A tryptophan on a β-strand marked one edge of this binding site, beside two arginines and a helix with a proline near its start. The target was an ArsR/SmtB family transcription factor from Corynebacterium diphtheriae. All structures and binding outcomes described here were computer predictions, and none was measured.

Target sequence: MSICNDGAMSTPEPLQCITIPVAMPSADLVRRQSLVFKALGDPNRLTLMYLVASAYPATICVCDLTAALDLQQPTVSHHLRVLVDTGLLQREKRGNWVHYSLMPGAWEIVRAVQAVQTTQAT

Starting minibinder, 69 residues long: SPKEQEKFNFYEKLLDELAEEGIELNDEDYDELEEIWQEFMEDEDEDLEEAMKKFKEKFDEFVERKKKQ

The binder met the target with two helices. On the first, Q5 rested on the tryptophan, target W97, while Q5 and N9 hydrogen-bonded to the backbone of target N96. Binder F8 lay against target V62, Q73 and V98, and the acids E12 and D16 paired with target R81, E12 also reaching R91. On the second helix, Y30, E34, W37 and Q38 met target H78, T75, P74 and Q72, respectively. Each trial altered the best design so far, called the parent sequence.

Trial 1 combined E4→D, N9→S and E12→R on the first helix and was predicted to be harmful. The variant could not be placed reliably on the target, so its contacts were unknown. A positive charge facing target R81 and R91, where an acid had formed salt bridges, was a plausible cause.

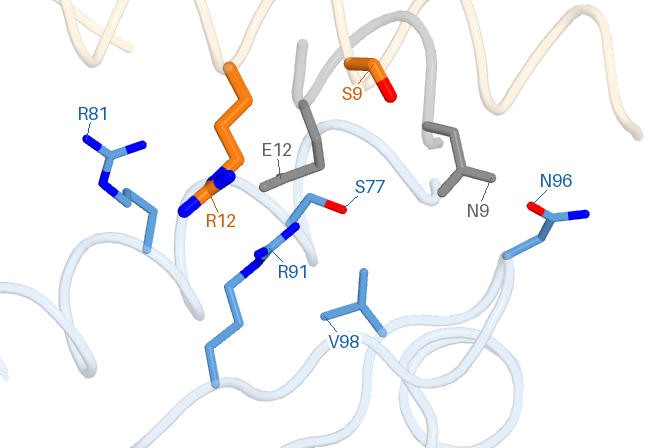
E12→R and N9→S near target S77, R81, R91 and N96, with old side chains gray, new ones orange and target residues blue. Only one of the repeated predictions is pictured each time, with dashes for its possible hydrogen bonds; the text counts only contacts that most of the models share.

In trial 2, E4→S, Q5→H and N9→S were predicted to be harmless but no improvement, and were not kept. Histidine gave up the bond to target N96 and lay against C63 and W97. Serine at position 9 still reached the target N96 backbone, suggesting that another small polar residue could do asparagine's job.

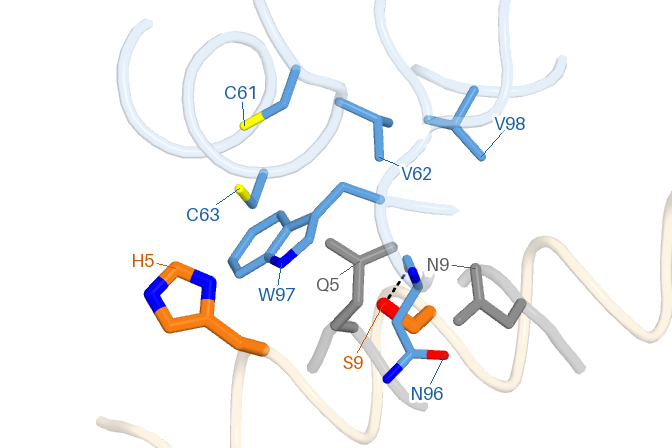
Q5→H and N9→S beside target C63, N96 and W97.

Trial 3 paired E4→D with F8→Y, and the predicted effect was neutral. Tyrosine preserved the aromatic ring that had covered target V62 and V98, but no dependable model showed where its hydroxyl went. The parent sequence stayed.

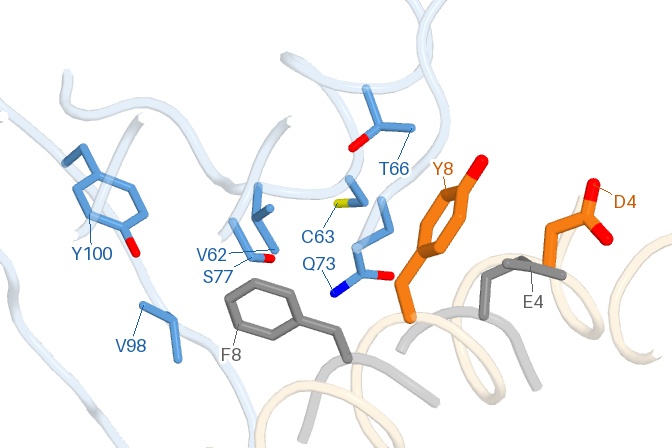
F8→Y and E4→D with target V62, Q73, V98 and Y100.

With Y11→M, E12→D and E34→D, trial 4 outperformed the parent sequence in silico and replaced it. Flexible M11 lay on target Q73 and P74, where tyrosine had met P74 and S77. D34 held target T75 by both side chain and backbone and touched Q72, while binder Y30 and L33 closed onto target P74. The shorter D12 lost glutamate's salt bridges, and binder L15 left target R81. A closer fit around the proline may have outweighed these losses, though no single substitution could be credited.

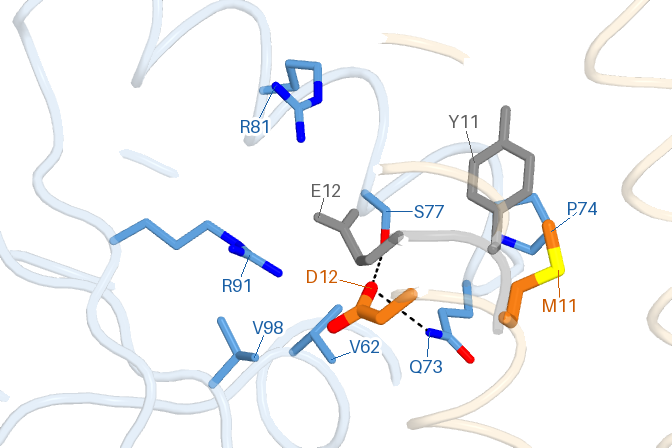
E12→D and Y11→M among target Q73, P74, S77, R81 and R91.

Trial 5 made Q38→F on the second helix, with a negative predicted effect. Both side chains merely grazed target Q72, so the contacts did not explain the decline.

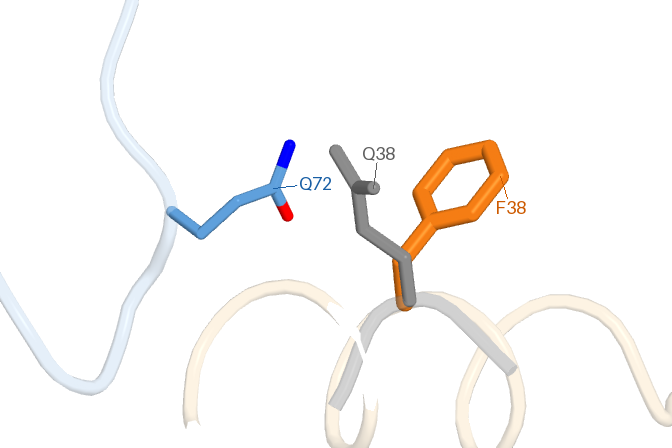
Q38→F next to target Q72.

Trial 6 brought together D12→W, Y30→M and Q38→R and underperformed badly in silico. No trustworthy arrangement of the complex emerged. The variant had traded a small acid near target R91 for a bulky ring, lost the tyrosine covering target P74 and H78, and added positive charge. Any of these could have contributed.

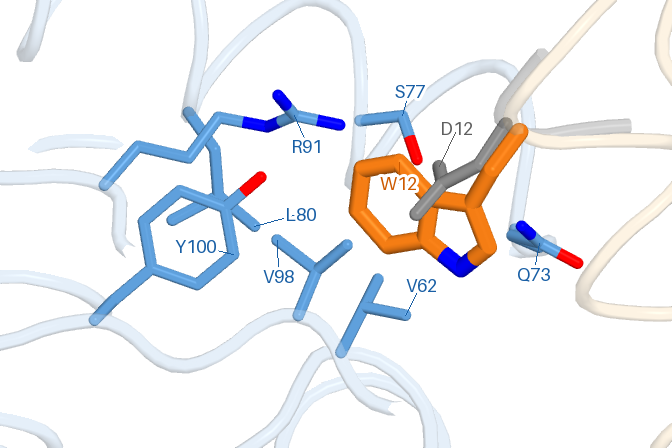
D12→W, with the variant laid onto the earlier design's pose, near target V62, S77, L80 and R91.

N9→K, alone in trial 7, was predicted to be harmful. Asparagine had hydrogen-bonded to the backbone of target N96, in a loop, whereas lysine found no lasting partner. The salt bridge from binder D16 to target R81 also disappeared. A long, positive side chain probably suited neither the short reach to the loop nor the basic surface nearby.

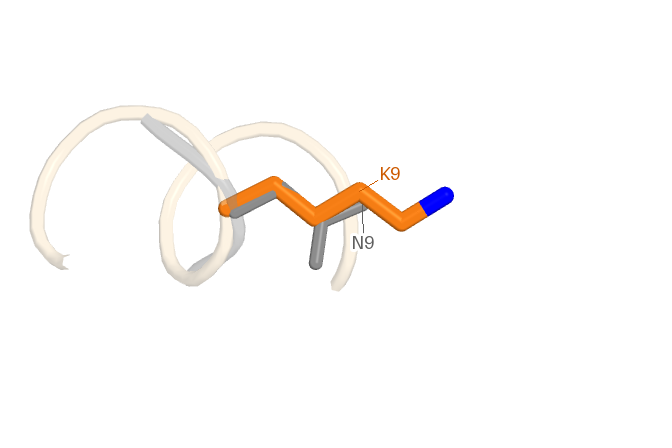
N9→K, with the old binder laid onto the new pose and no target residue close enough to draw.

Trial 8 introduced D12→Y and L15→V, and the predicted effect was strongly negative. Both original residues had only brushed the target, around S77, and the variant's placement was too uncertain to read. Tyrosine may have crowded the interface, or valine, a poorer helix former than leucine, may have unsettled the first helix.

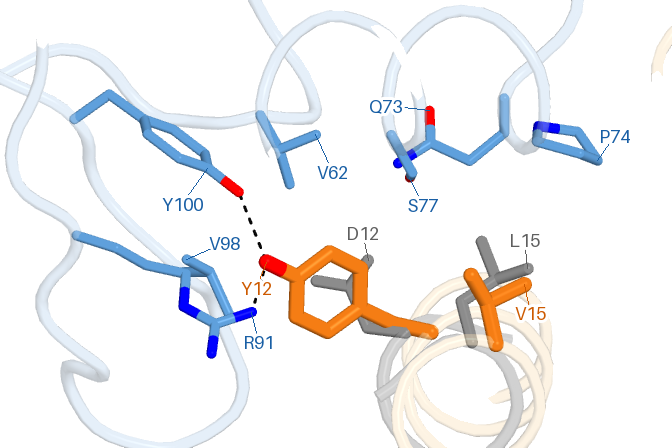
D12→Y and L15→V facing target P74, S77, R91 and V98.

In trial 9, Q5→A was predicted to be very helpful, and it was carried forward. By this stage glutamine only rested on target W97, without its original hydrogen bond. Alanine kept that contact, while binder F8 gained contact with target W97 and binder L15 with target P74. A small, helix-favoring residue may have let this particular parent sequence settle more closely.

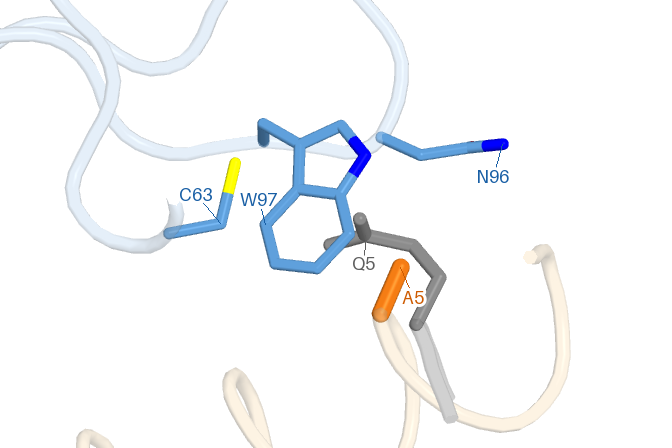
Q5→A beside target C63, N96 and W97.

Trial 10 combined E4→F, A5→Y and D34→Q and underperformed by a wide margin in silico. Binder E4 and A5 had both touched target W97, and D34 had hydrogen-bonded to target T75. The new contacts could not be established. Two added rings might have crowded the tryptophan, and the longer, uncharged glutamine might have fitted the threonine poorly.

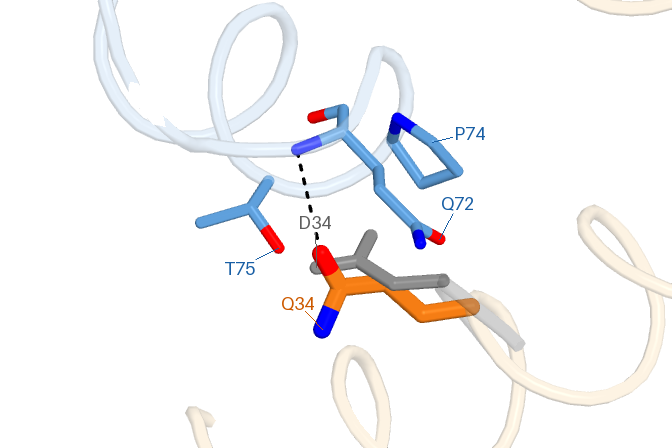
D34→Q near target Q72, P74 and T75.

For A5→R, F8→A and A19→D in trial 11, the predicted effect was negative. Arginine still leaned on target W97. Position 8 kept its backbone hydrogen bond to target Q73 but lost the ring's packing against C63, T66, Q73 and W97. Binder D19 gave up alanine's contact with target R81, and binder L15 left target P74. The overall loss of packing was a likely explanation.

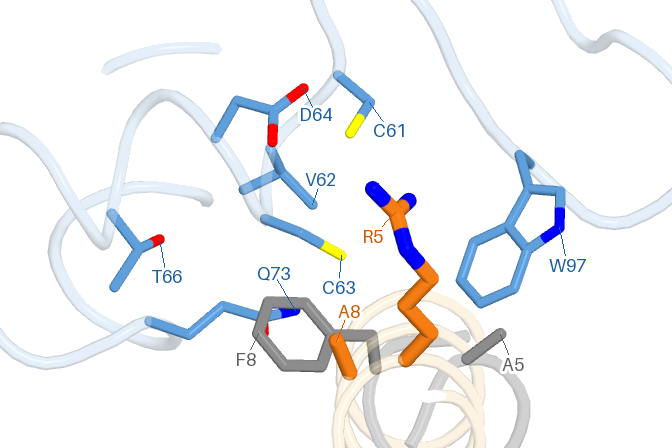
F8→A and A5→R with target C63, T66, Q73 and W97.

Trial 12 made S1→H and L15→M, which were predicted to be helpful and entered the parent sequence. Position 1, at the binder's tip, only skimmed target W97 before and after. Leucine had touched target P74, whereas the unbranched methionine stretched along S77, H78 and R81. Binder D12 lost a hydrogen bond to target Q73 but engaged R81 through both its backbone and its charge, and binder F8 moved from target W97 to V98. These rearrangements pointed to methionine, although it was not tested alone.

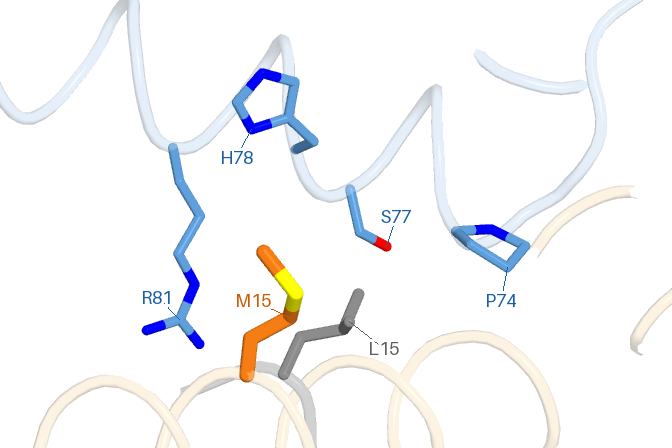
L15→M along target P74, S77, H78 and R81.

Trial 13, with F8→A and D12→E, performed about level with the parent sequence in silico and was not retained. Alanine touched only target V62 and C63. Glutamate reached target V62 and V98, which the ring had covered, hydrogen-bonded to S77 and Y100, and paired with R91 but no longer R81. The longer acid may have compensated by using the vacated space.

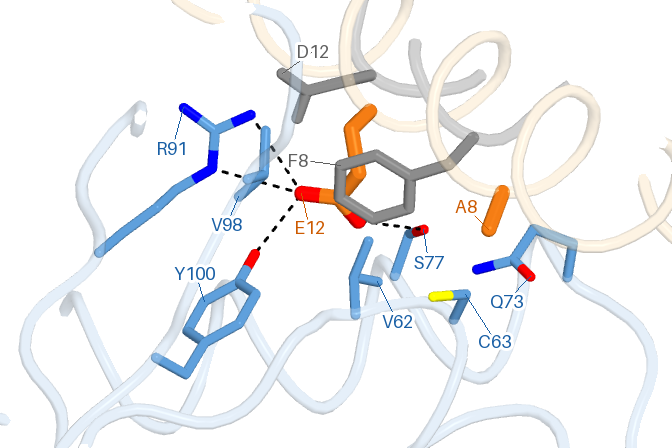
D12→E and F8→A among target V62, S77, R91, V98 and Y100.

N9→M, D16→S and E42→S made up trial 14 and were predicted to be harmful. Methionine could not reproduce the hydrogen bond to target N96, and serine could not form the salt bridge to target R81. Those losses probably mattered more than the faint contact between binder E42, on the second helix, and target Q72.

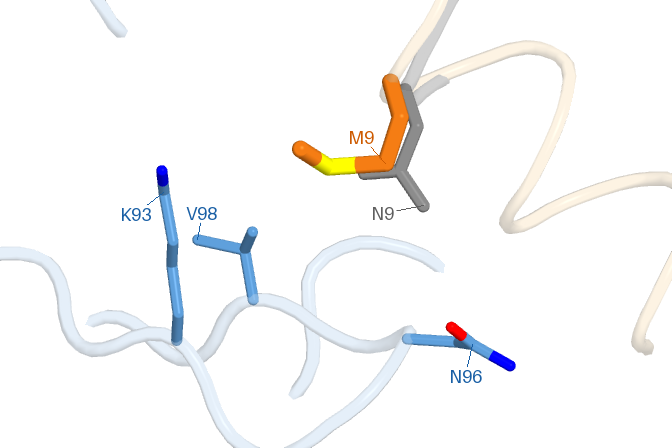
N9→M near target K93, N96 and V98.

Trial 15 joined F8→S, Q38→E and F55→L, with a large negative predicted effect. Serine hydrogen-bonded to target Q73 but no longer covered V62 and V98. Binder E38 gained a hydrogen bond to target Q72, while position 55, on the third helix, lost a glancing contact with target P74. The whole binder shifted, and its D12 let go of target R81. The new polar contacts apparently could not make up for the lost packing and charge pairing.

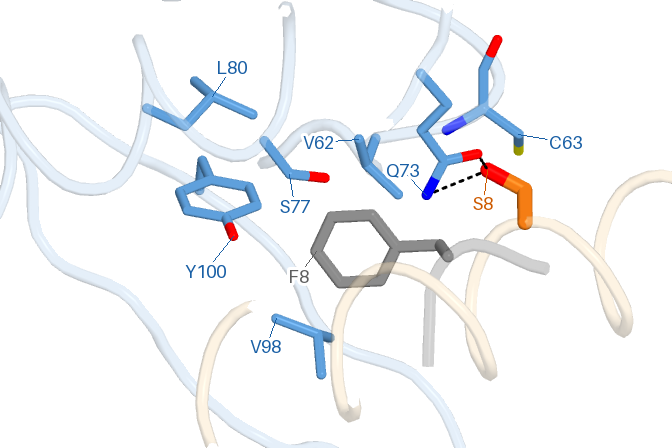
F8→S facing target V62, C63, Q73 and V98.

In trial 16, F8→M, D12→W and E42→Q were predicted to be very harmful. Methionine kept target V62 and Q73 but exchanged V98 for S77, and binder Q42 hydrogen-bonded to target Q72. Tryptophan lay against target L80, R81 and R91, at the cost of the salt bridges, and binder N9 lost its bond to target N96. Covering the arginines seemed a poor substitute for balancing their charge.

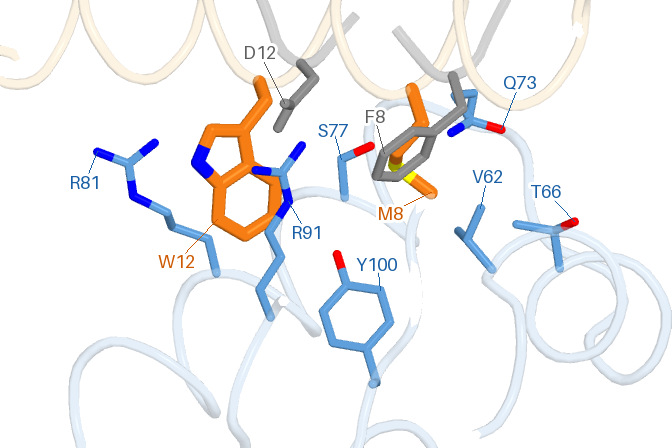
F8→M and D12→W with target V62, Q73, S77, R81 and R91.

Trial 17 tested D12→E by itself, and it underperformed in silico. Both acids paired with target R81 and R91, but the hydrogen bond from the binder's backbone to R81 was lost. With binder F8 present, unlike in trial 13, glutamate's extra methylene may have been harder to accommodate.

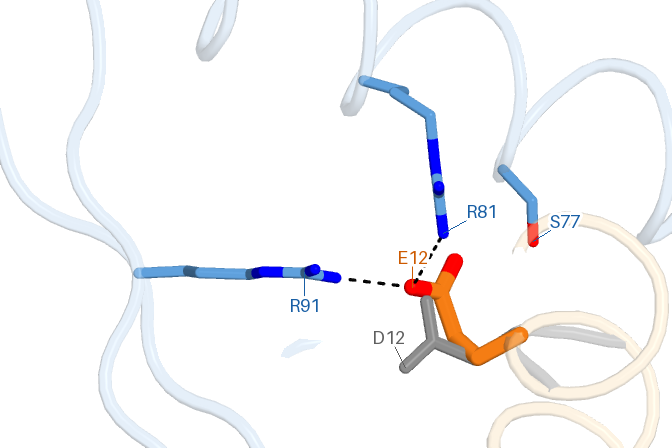
D12→E beside target S77, R81 and R91.

A5→Q in trial 18 restored the starting residue, with a neutral predicted effect, so alanine stayed. Either side chain rested on target W97, and added contacts, including binder F8 with target Y100, brought no net benefit. Alanine's large advantage in trial 9 therefore seemed to depend on the surrounding sequence.

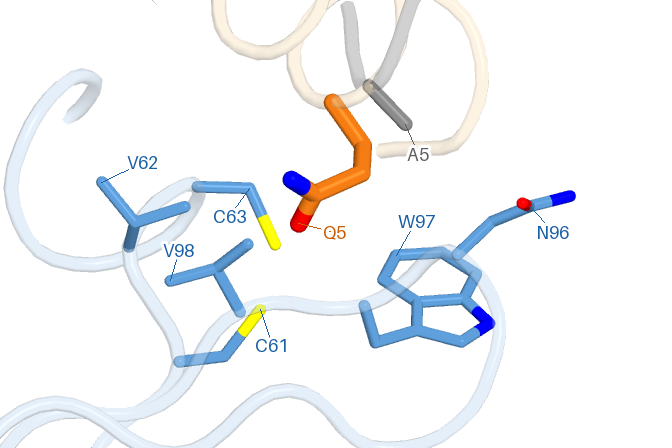
A5→Q near target C63, N96 and W97.

Trial 19 paired D12→E with A19→D, and the predicted effect was negative. Binder D19 formed a salt bridge to target R81 where alanine had made no stable contact, but position 12 again lost its backbone bond to that arginine. The extra charge pair apparently did not offset the longer acid.

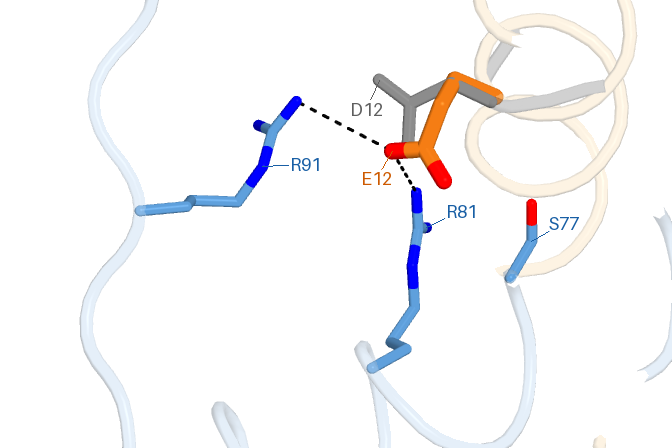
D12→E with target S77, R81 and R91.

The best design overall came from trial 12. It carried S1→H, Q5→A, Y11→M, E12→D, L15→M and E34→D, and it far outperformed the starting design in silico, with a confidently modelled interface.

Final sequence: HPKEAEKFNFMDKLMDELAEEGIELNDEDYDELDEIWQEFMEDEDEDLEEAMKKFKEKFDEFVERKKKQ

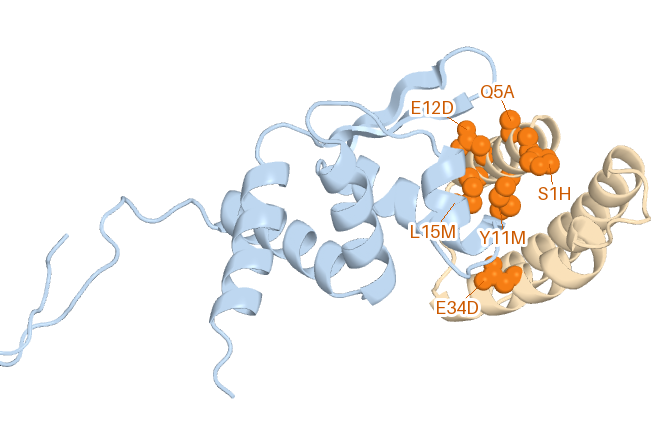
The whole final complex, with the target pale blue, the binder pale orange and side chains that differ from the start as orange spheres.

Against this target, the predictions favored acids at binder positions 12 and 16, facing target R81 and R91, with aspartate preferred at 12 while F8 was present. That phenylalanine covered target V62, Q73 and V98, and losing the ring was tolerated only alongside glutamate at 12. Position 9 suited a short hydrogen-bonding side chain that could reach the target N96 backbone. Alanine at 5 was enough to meet target W97, although glutamate did as well in the final background.

Along the target's Q72 to R81 stretch, the favored design placed flexible methionines at binder positions 11 and 15, gathered its Y30, L33 and W37 around target P74, and used a short acid at 34 to hydrogen-bond to target T75. None of these was tested singly. The predictions argued against lysine at binder position 9 and phenylalanine at 38. On the less direct evidence of combined substitutions, they also discouraged arginine or a large aromatic residue at 12, serine at 8, methionine at 9, and removing the acid at 16 or 34.